User: One arginine stands out on this target, a lone positive charge beside a patch of mostly greasy and neutral side chains. The target is a glutaredoxin domain-containing protein from a Dehalococcoidia bacterium, and the binder is a nanobody, numbered straight along its chain. How do swaps in the nanobody play out there?
Target sequence: MPESVILYTVPHCGTCDRARAGLTDEGIDFEERNIMTRRDWFNEAAGYSISVPVILRGQKVQIGWGRSMGCLFQ
Starting nanobody: EVQLVESGGGQVETGGSLRLSCQASGSISSFNAIAWFRQRPGKEREFVATITRNYGRITYGSSVKGRFTISRDNAKSTVYLQMNSLKPEDTAVYYCYAITPTSQSWGQGTQVTVSS

A model of the two together, with the target as the first chain:
Amino acid sequence: MPESVILYTVPHCGTCDRARAGLTDEGIDFEERNIMTRRDWFNEAAGYSISVPVILRGQKVQIGWGRSMGCLFQ
Amino acid sequence: EVQLVESGGGQVETGGSLRLSCQASGSISSFNAIAWFRQRPGKEREFVATITRNYGRITYGSSVKGRFTISRDNAKSTVYLQMNSLKPEDTAVYYCYAITPTSQSWGQGTQVTVSS
Repeated sequence: MPESVILYTVPHCGTCDRARAGLTDEGIDFEERNIMTRRDWFNEAAGYSISVPVILRGQKVQIGWGRSMGCLFQ
Repeated sequence: EVQLVESGGGQVETGGSLRLSCQASGSISSFNAIAWFRQRPGKEREFVATITRNYGRITYGSSVKGRFTISRDNAKSTVYLQMNSLKPEDTAVYYCYAITPTSQSWGQGTQVTVSS
């Protein structure tokens, strides 16, 4: 089975926009979780980082995208 | 809202060490993340170090990696920043920042001054 990929984001974050575009360009199916819309998603993301994007690929955790750590939680 | 109180700042010579403390008003074992930031004179507040709930994941800013160590003591509800090999460029107000399940908070800051 393919591993699930989860992308945690906030609105108005350029690094999150680049992460979304990058995963799409790689052909990766992912579930996006806007952490400002659900407390449980906020708490999940905050357990990994103080910033978004946070990308989970199975057991691997990626913080940020490219050379950027992303945006602080708001 | 959780309360954060920094302490341990002061004046120290180049090459010296200081240990900052951030004491929280509640149990830090339930916090999602705790971080240190600093604001150098004339600069924007910048990331220094963080420790997260998920097995104590630790990240450092590039300018402090190898010299600073973040740690925590859940029994004392306290997070520490051990600062070694201090440089004049480390002179700043150091702030504690926390994300809990219900809130996000900043401390009032503690001044660190590193002299030549």

Model: That arginine is Arg39. Near it lie Phe42, Asn43, Ala46, Gly47, Tyr48 and Ile50, with Val61, Ile63, Leu72, Phe73 and Gln74 further round. Both the structures and the outcomes here are computed, not measured in a laboratory. Each step starts from the best design so far.

User: The first step makes two swaps in CDR2, Y55L and R57I. What happens?

Model: Predicted affinity rises by a wide margin, so both swaps are carried forward. The model can't place the starting design with confidence, so there are no reliable earlier contacts to compare. In the new design, Ile57 packs against the target's Tyr48, while Leu55 has no steady contact. A neutral, greasy side chain probably suits Tyr48 better than a charged arginine, though the two swaps aren't separated.

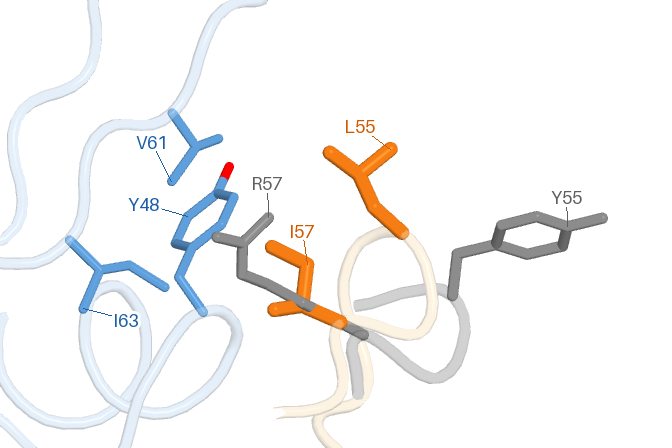
Y55L and R57I near the target's Tyr48, Val61 and Ile63, with old side chains in gray, new ones in orange and the target in blue. Throughout, dashed lines are the polar contacts of just the one model drawn; a bond that most other predictions lack is treated as absent in the text.

User: Next come T50S in CDR2 and Y97L in CDR3. Does trimming Thr50 and replacing an aromatic ring matter?

Model: The pair is much less likely to bind, by the model, and is dropped. In the best design so far, Thr50 packs on the target's Ile50, and Tyr97 lightly touches Phe73 and Gln74. With both swaps, the model no longer gives a reliable placement. Serine lacks threonine's methyl group, which may weaken the greasy contact with Ile50, but the fault could lie with either swap.

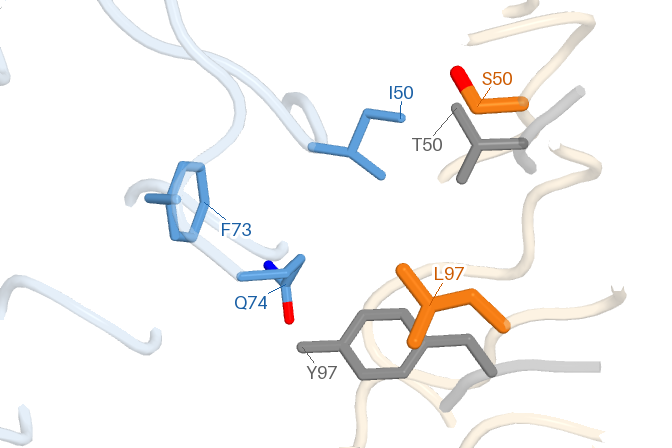
T50S and Y97L, with the target's Ile50, Phe73 and Gln74.

User: What if Tyr97 becomes small and polar while a CDR3 neighbor becomes large: Y97S with T102W?

Model: Computed binding goes down sharply, and the best design so far stands. Before the swaps, Tyr97 brushes Phe73 and Gln74, and Thr102 makes slight contact with Arg39. Afterward, the pose is too uncertain to read. Serine has no ring to offer Phe73, which may be part of the cause; the effect of Trp102 can't be told apart.

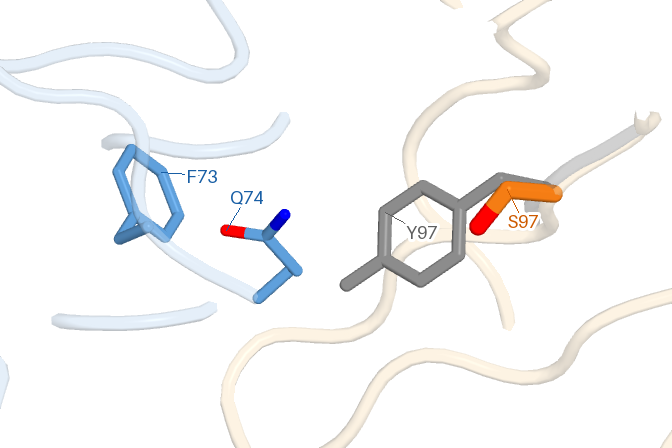
Y97S laid onto the earlier design's pose, beside the target's Phe73 and Gln74.

User: Staying near Arg39, the next step is T102N with S103R, both in CDR3. How does that fare?

Model: It is predicted to diminish binding greatly, so neither swap is kept. Thr102 and Ser103 both sit at the edge of Arg39, touching it only lightly. S103R brings a second positive charge toward that arginine, and repulsion is a likely problem. The model gives no dependable pose for the pair, so Asn102's share is unknown.

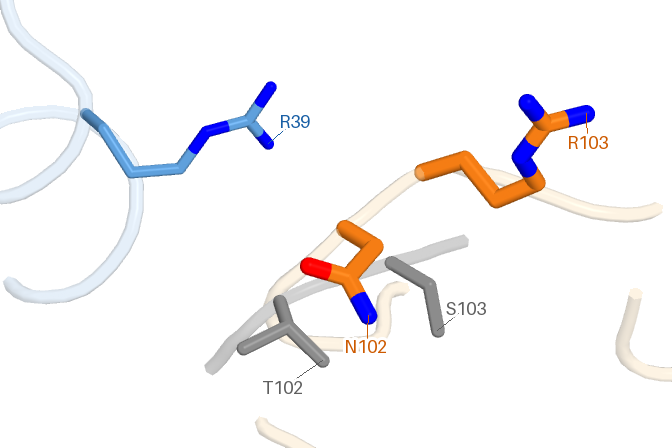
T102N and S103R beside the target's Arg39.

User: Now CDR2 again, with T52G and N54K. What do those residues do, and what changes?

Model: Predicted affinity is lower, plainly but not drastically, and the swaps are set aside. Thr52's side chain hydrogen-bonds to the backbone of Gly47 and Tyr48 and packs on both; Gly52 only grazes them. Lys54 keeps what Asn54 had, a backbone-to-backbone hydrogen bond with Gly47 and packing on Gly47 and Tyr48. Elsewhere, Ile57 loses Tyr48, while Tyr97 and Ile99 gain packing on Ile50. The missing Thr52 side chain is a reasonable suspect, since glycine can't replace its bond.

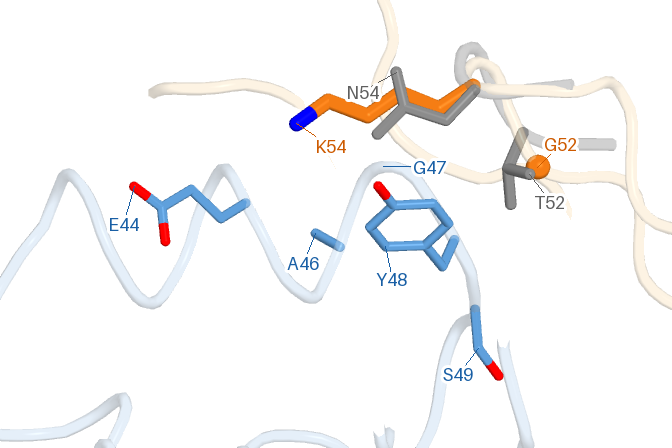
T52G and N54K among the target's Glu44, Ala46, Gly47, Tyr48 and Ser49.

User: The next step swaps N32L in CDR1 and Y97F in CDR3. Asn32 faces Asn43, doesn't it?

Model: It does, and it hydrogen-bonds to it, yet the pair is predicted to boost binding. Both swaps join the best design so far. Leu32 gives up that hydrogen bond but still packs on Asn43 and Ala46. Phe97 has no steady contact in place of Tyr97's light touch on Phe73 and Gln74, and Gln104 loses a hydrogen bond to Arg39. A greasier residue beside Ala46 may outweigh the lost bonds, but the credit can't be divided.

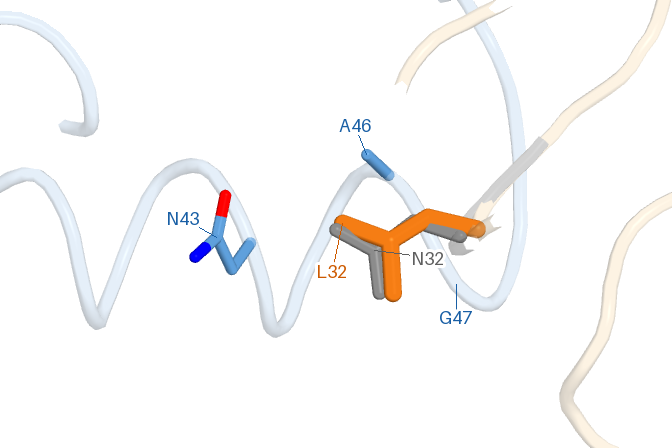
N32L beside the target's Asn43, Ala46 and Gly47.

User: And if position 32 turns polar again, through L32S, together with N54Q?

Model: The model makes this much less likely to bind, so Leu32 and Asn54 stay. Ser32 merely grazes Ala46, where Leu32 packs on Asn43 and Ala46. Gln54 loses Asn54's backbone bond with Gly47 and its packing on Gly47 and Tyr48. Thr52 also loses its bond to Tyr48's backbone, although Leu55 now packs on Tyr48. Serine is probably too small and polar to replace leucine here, and both swaps lose contacts.

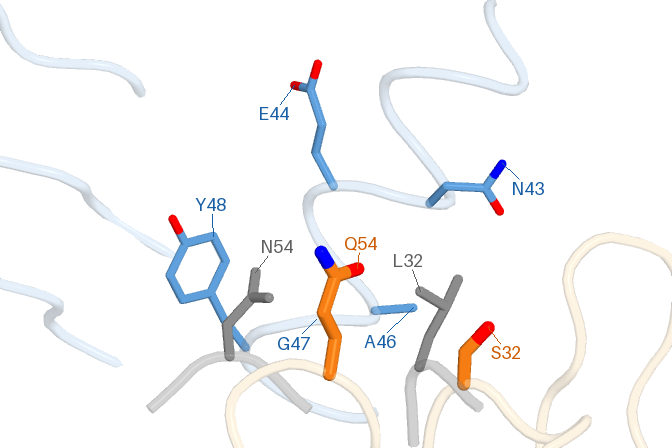
L32S and N54Q near the target's Asn43, Glu44, Ala46, Gly47 and Tyr48.

User: Then L55D in CDR2 and P101R in CDR3 add one charge of each sign. What follows?

Model: Predicted affinity falls steeply, and both are rejected. Leu55 has only a faint contact with Val61, whereas Pro101's backbone hydrogen-bonds to Arg39 and Asn43. The changed design has no trustworthy pose. Arg101 would put positive charge near Arg39, a plausible source of repulsion, but Asp55 may contribute too.

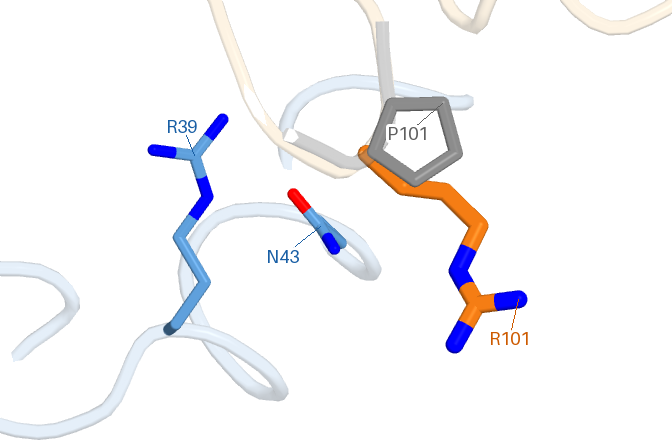
P101R laid onto the earlier design's pose, with the target's Arg39 and Asn43.

User: Could larger aromatic residues work, with I57Y in CDR2 and T100W in CDR3?

Model: Computed binding goes down a long way, so Ile57 and Thr100 remain. Ile57 packs on Tyr48 and Ile63; Tyr57 keeps only Ile63. Trp100 retains the backbone hydrogen bond to Arg39 that Thr100 makes. Gln104 trades its packing on Phe42 for a hydrogen bond to Arg39. These modest changes don't explain so large a drop.

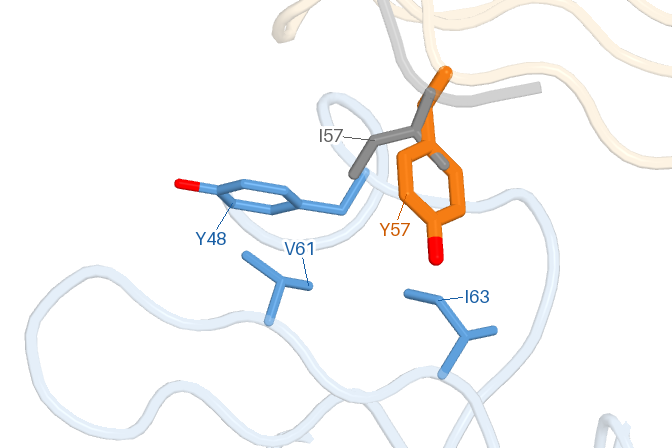
I57Y with the target's Tyr48, Val61 and Ile63.

User: What about L32H with I57F, which puts rings in CDR1 and CDR2?

Model: Much lower predicted affinity, and no change to the best design so far. Leu32 had been packing on Asn43 and Ala46, and Ile57 on Tyr48 and Ile63. With the swaps, no placement is reliable enough to show what replaces those contacts. Histidine is more polar than leucine, which may suit Ala46 poorly, but Phe57 could be equally responsible.

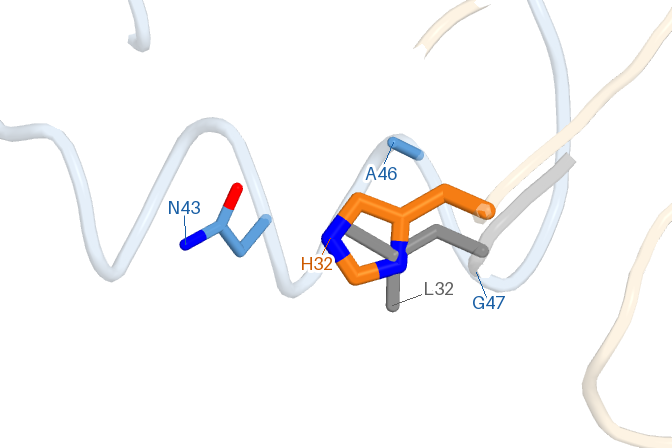
L32H beside the target's Asn43, Ala46 and Gly47.

User: N54K returns, this time with Q104E at the end of CDR3. Does a negative charge near Arg39 alter the picture?

Model: The pair is less likely to bind, by the model, and isn't adopted. Glu104 does form a salt bridge with Arg39 and still packs on Phe42, as Gln104 did. Lys54 keeps its packing on Gly47 and Tyr48 but loses Asn54's backbone bond with Gly47. That loss may outweigh the new charge pairing, though the two effects aren't separated.

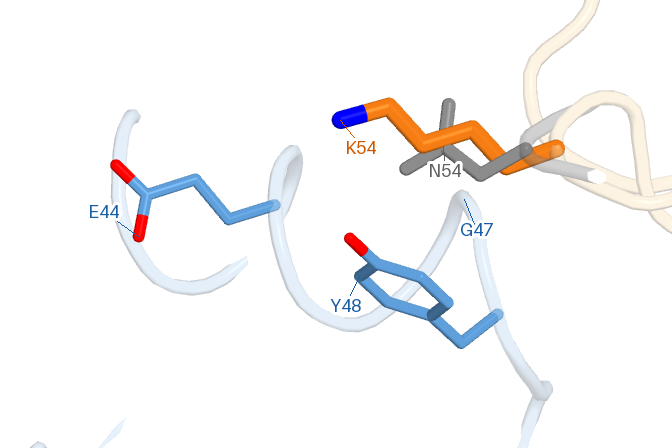
N54K beside the target's Glu44, Gly47 and Tyr48.

User: Next, two CDR2 residues shrink: T50G and N54S. What becomes of their contacts?

Model: Binding is predicted to diminish severely, so both originals stay. Thr50 packs on Ile50, while Asn54 has its backbone bond with Gly47 and packs on Gly47 and Tyr48. None of this can be followed afterward, because the pose becomes unreliable. Gly50 has no side chain to set against Ile50, a likely weakness, but Ser54 may matter as well.

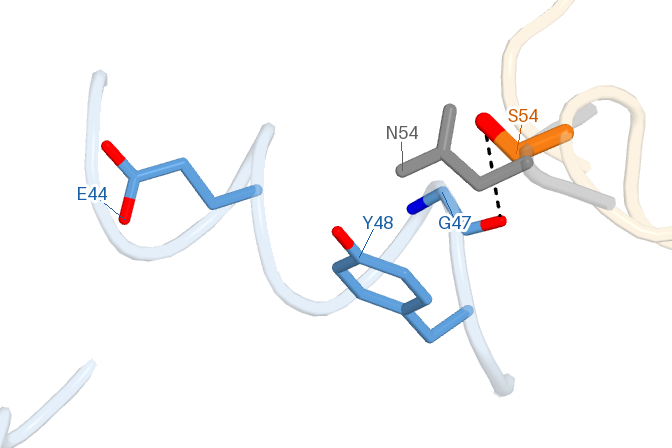
N54S with the target's Glu44, Gly47 and Tyr48.

User: How does A35N in CDR1 do alongside T102N in CDR3?

Model: Predicted affinity drops heavily, and neither is carried forward. Ala35 sits lightly against Ile50, and Thr102 just reaches Arg39. The new design can't be placed with confidence. Asparagine is bigger and more polar than alanine, so it may fit badly beside Ile50; Asn102's part remains unclear.

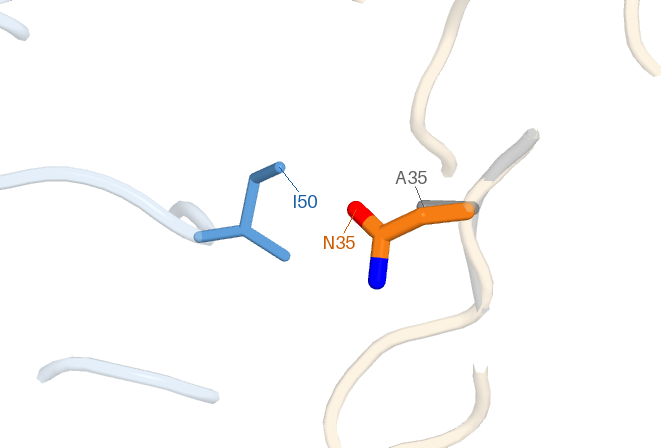
A35N laid onto the earlier design's pose, near the target's Ile50.

User: Q104E comes back, now with A33L in CDR1. What does the model say?

Model: Predicted affinity is higher, and both swaps enter the best design so far. Ala33 only skims Ala46 and Ile50, whereas Leu33 packs on both. Glu104 exchanges Gln104's packing on Phe42 for a salt bridge with Arg39. Phe97 also gains packing on Ile50, while Thr52 loses Ser49. More greasy contact and paired opposite charges both fit the gain, but their shares are unknown.

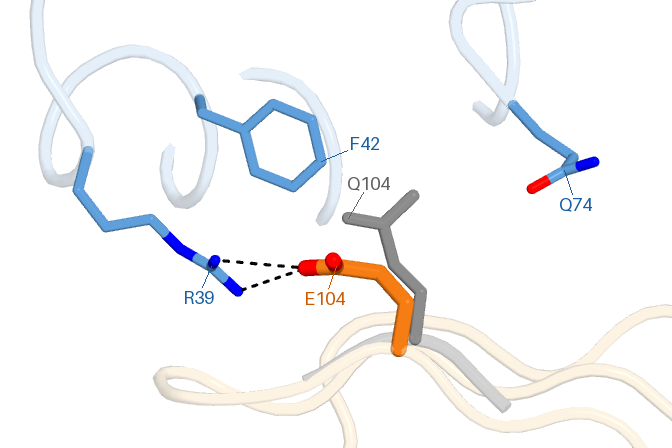
Q104E with the target's Arg39, Phe42 and Gln74.

User: And N54R in CDR2 with P101I in CDR3?

Model: These are predicted to weaken binding greatly, so Asn54 and Pro101 are kept. Asn54 contributes the backbone bond with Gly47 and packing on Gly47 and Tyr48; Pro101's backbone bonds to Arg39 and Asn43. No confident arrangement survives the swaps. Arginine is much larger than asparagine and charged, which may upset a close fit, but Ile101 can't be cleared.

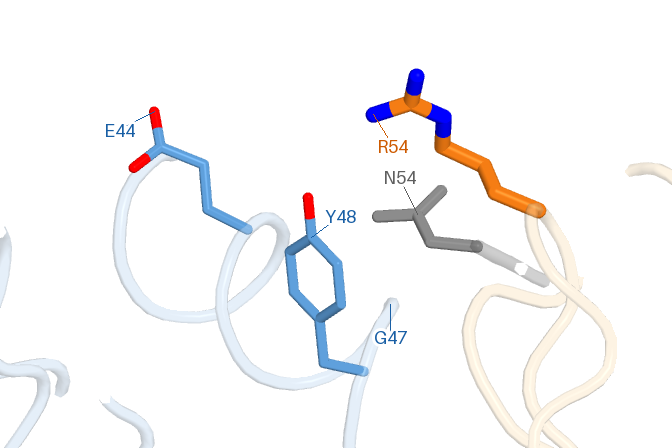
N54R laid onto the earlier design's pose, near the target's Glu44, Gly47 and Tyr48.

User: Finally, L33G in CDR1 and I57R in CDR2. Where does that leave things?

Model: Computed binding goes down by a large amount, and the best design so far is unchanged. Gly33 only skims Ala46 and loses Leu33's packing on Ile50. Arg57 still packs on Ile63, as Ile57 did, while Thr59 loses Met69 and Thr52 regains Ser49. Losing leucine's greasy bulk is one likely cause; a charge at position 57 may be another.

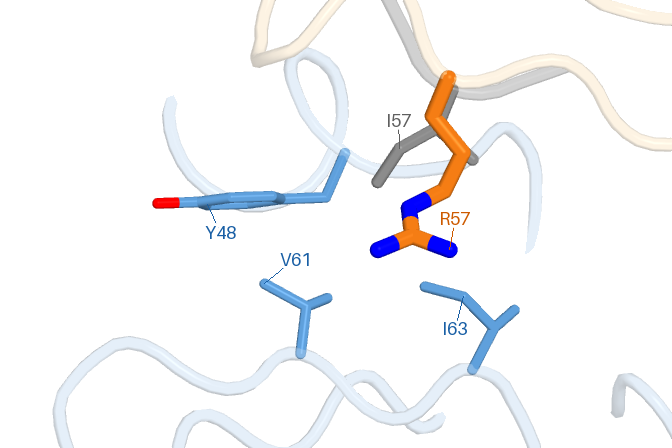
I57R near the target's Tyr48, Val61 and Ile63.

User: Which design ends up on top, and what does it carry?

Model: The one from the A33L and Q104E step, with Y55L, R57I, N32L and Y97F from before. Its predicted affinity is far higher than the starting design's, and its modelled pose is confident.
Final nanobody: EVQLVESGGGQVETGGSLRLSCQASGSISSFLLIAWFRQRPGKEREFVATITRNLGIITYGSSVKGRFTISRDNAKSTVYLQMNSLKPEDTAVYYCFAITPTSESWGQGTQVTVSS

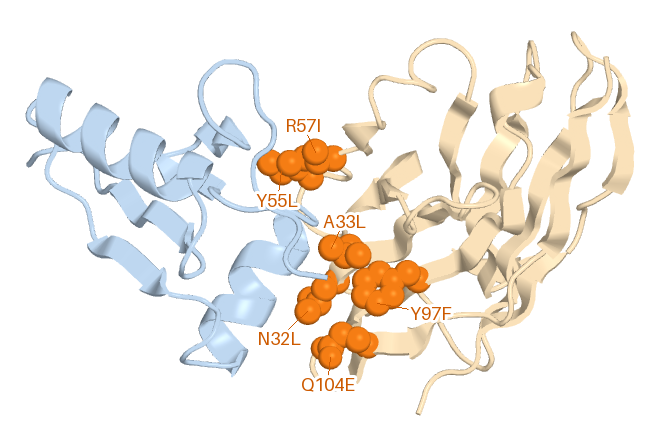
The whole final complex, with the target in pale blue, the nanobody in pale orange and the side chains that differ from the start as orange spheres.

User: So what does this target want from a binder?

Model: The predictions favor greasy side chains over the central patch: leucine at 32 and 33 against Ala46 and its neighbors, isoleucine at 57 by Ile63, and phenylalanine at 97 by Ile50 and Gln74. Serine or histidine at 32, glycine at 33, and arginine, tyrosine or phenylalanine at 57 all appear in losing pairs.

Beside Gly47 and Tyr48, they favor Thr52, with its side-chain hydrogen bonds, and Asn54. Lysine, glutamine, serine and arginine at 54 all come with lower predictions, though never tested alone. Thr50 is best left to pack on Ile50.

Around Arg39, they favor the backbone bonds of Thr100 and Pro101, plus a negative charge at 104. Glu104 forms its salt bridge in both a losing and a winning pair, so it is no guarantee. Added positive charge at 101 or 103 is best avoided. Since every step joins two swaps, these are leads to test singly, not settled rules.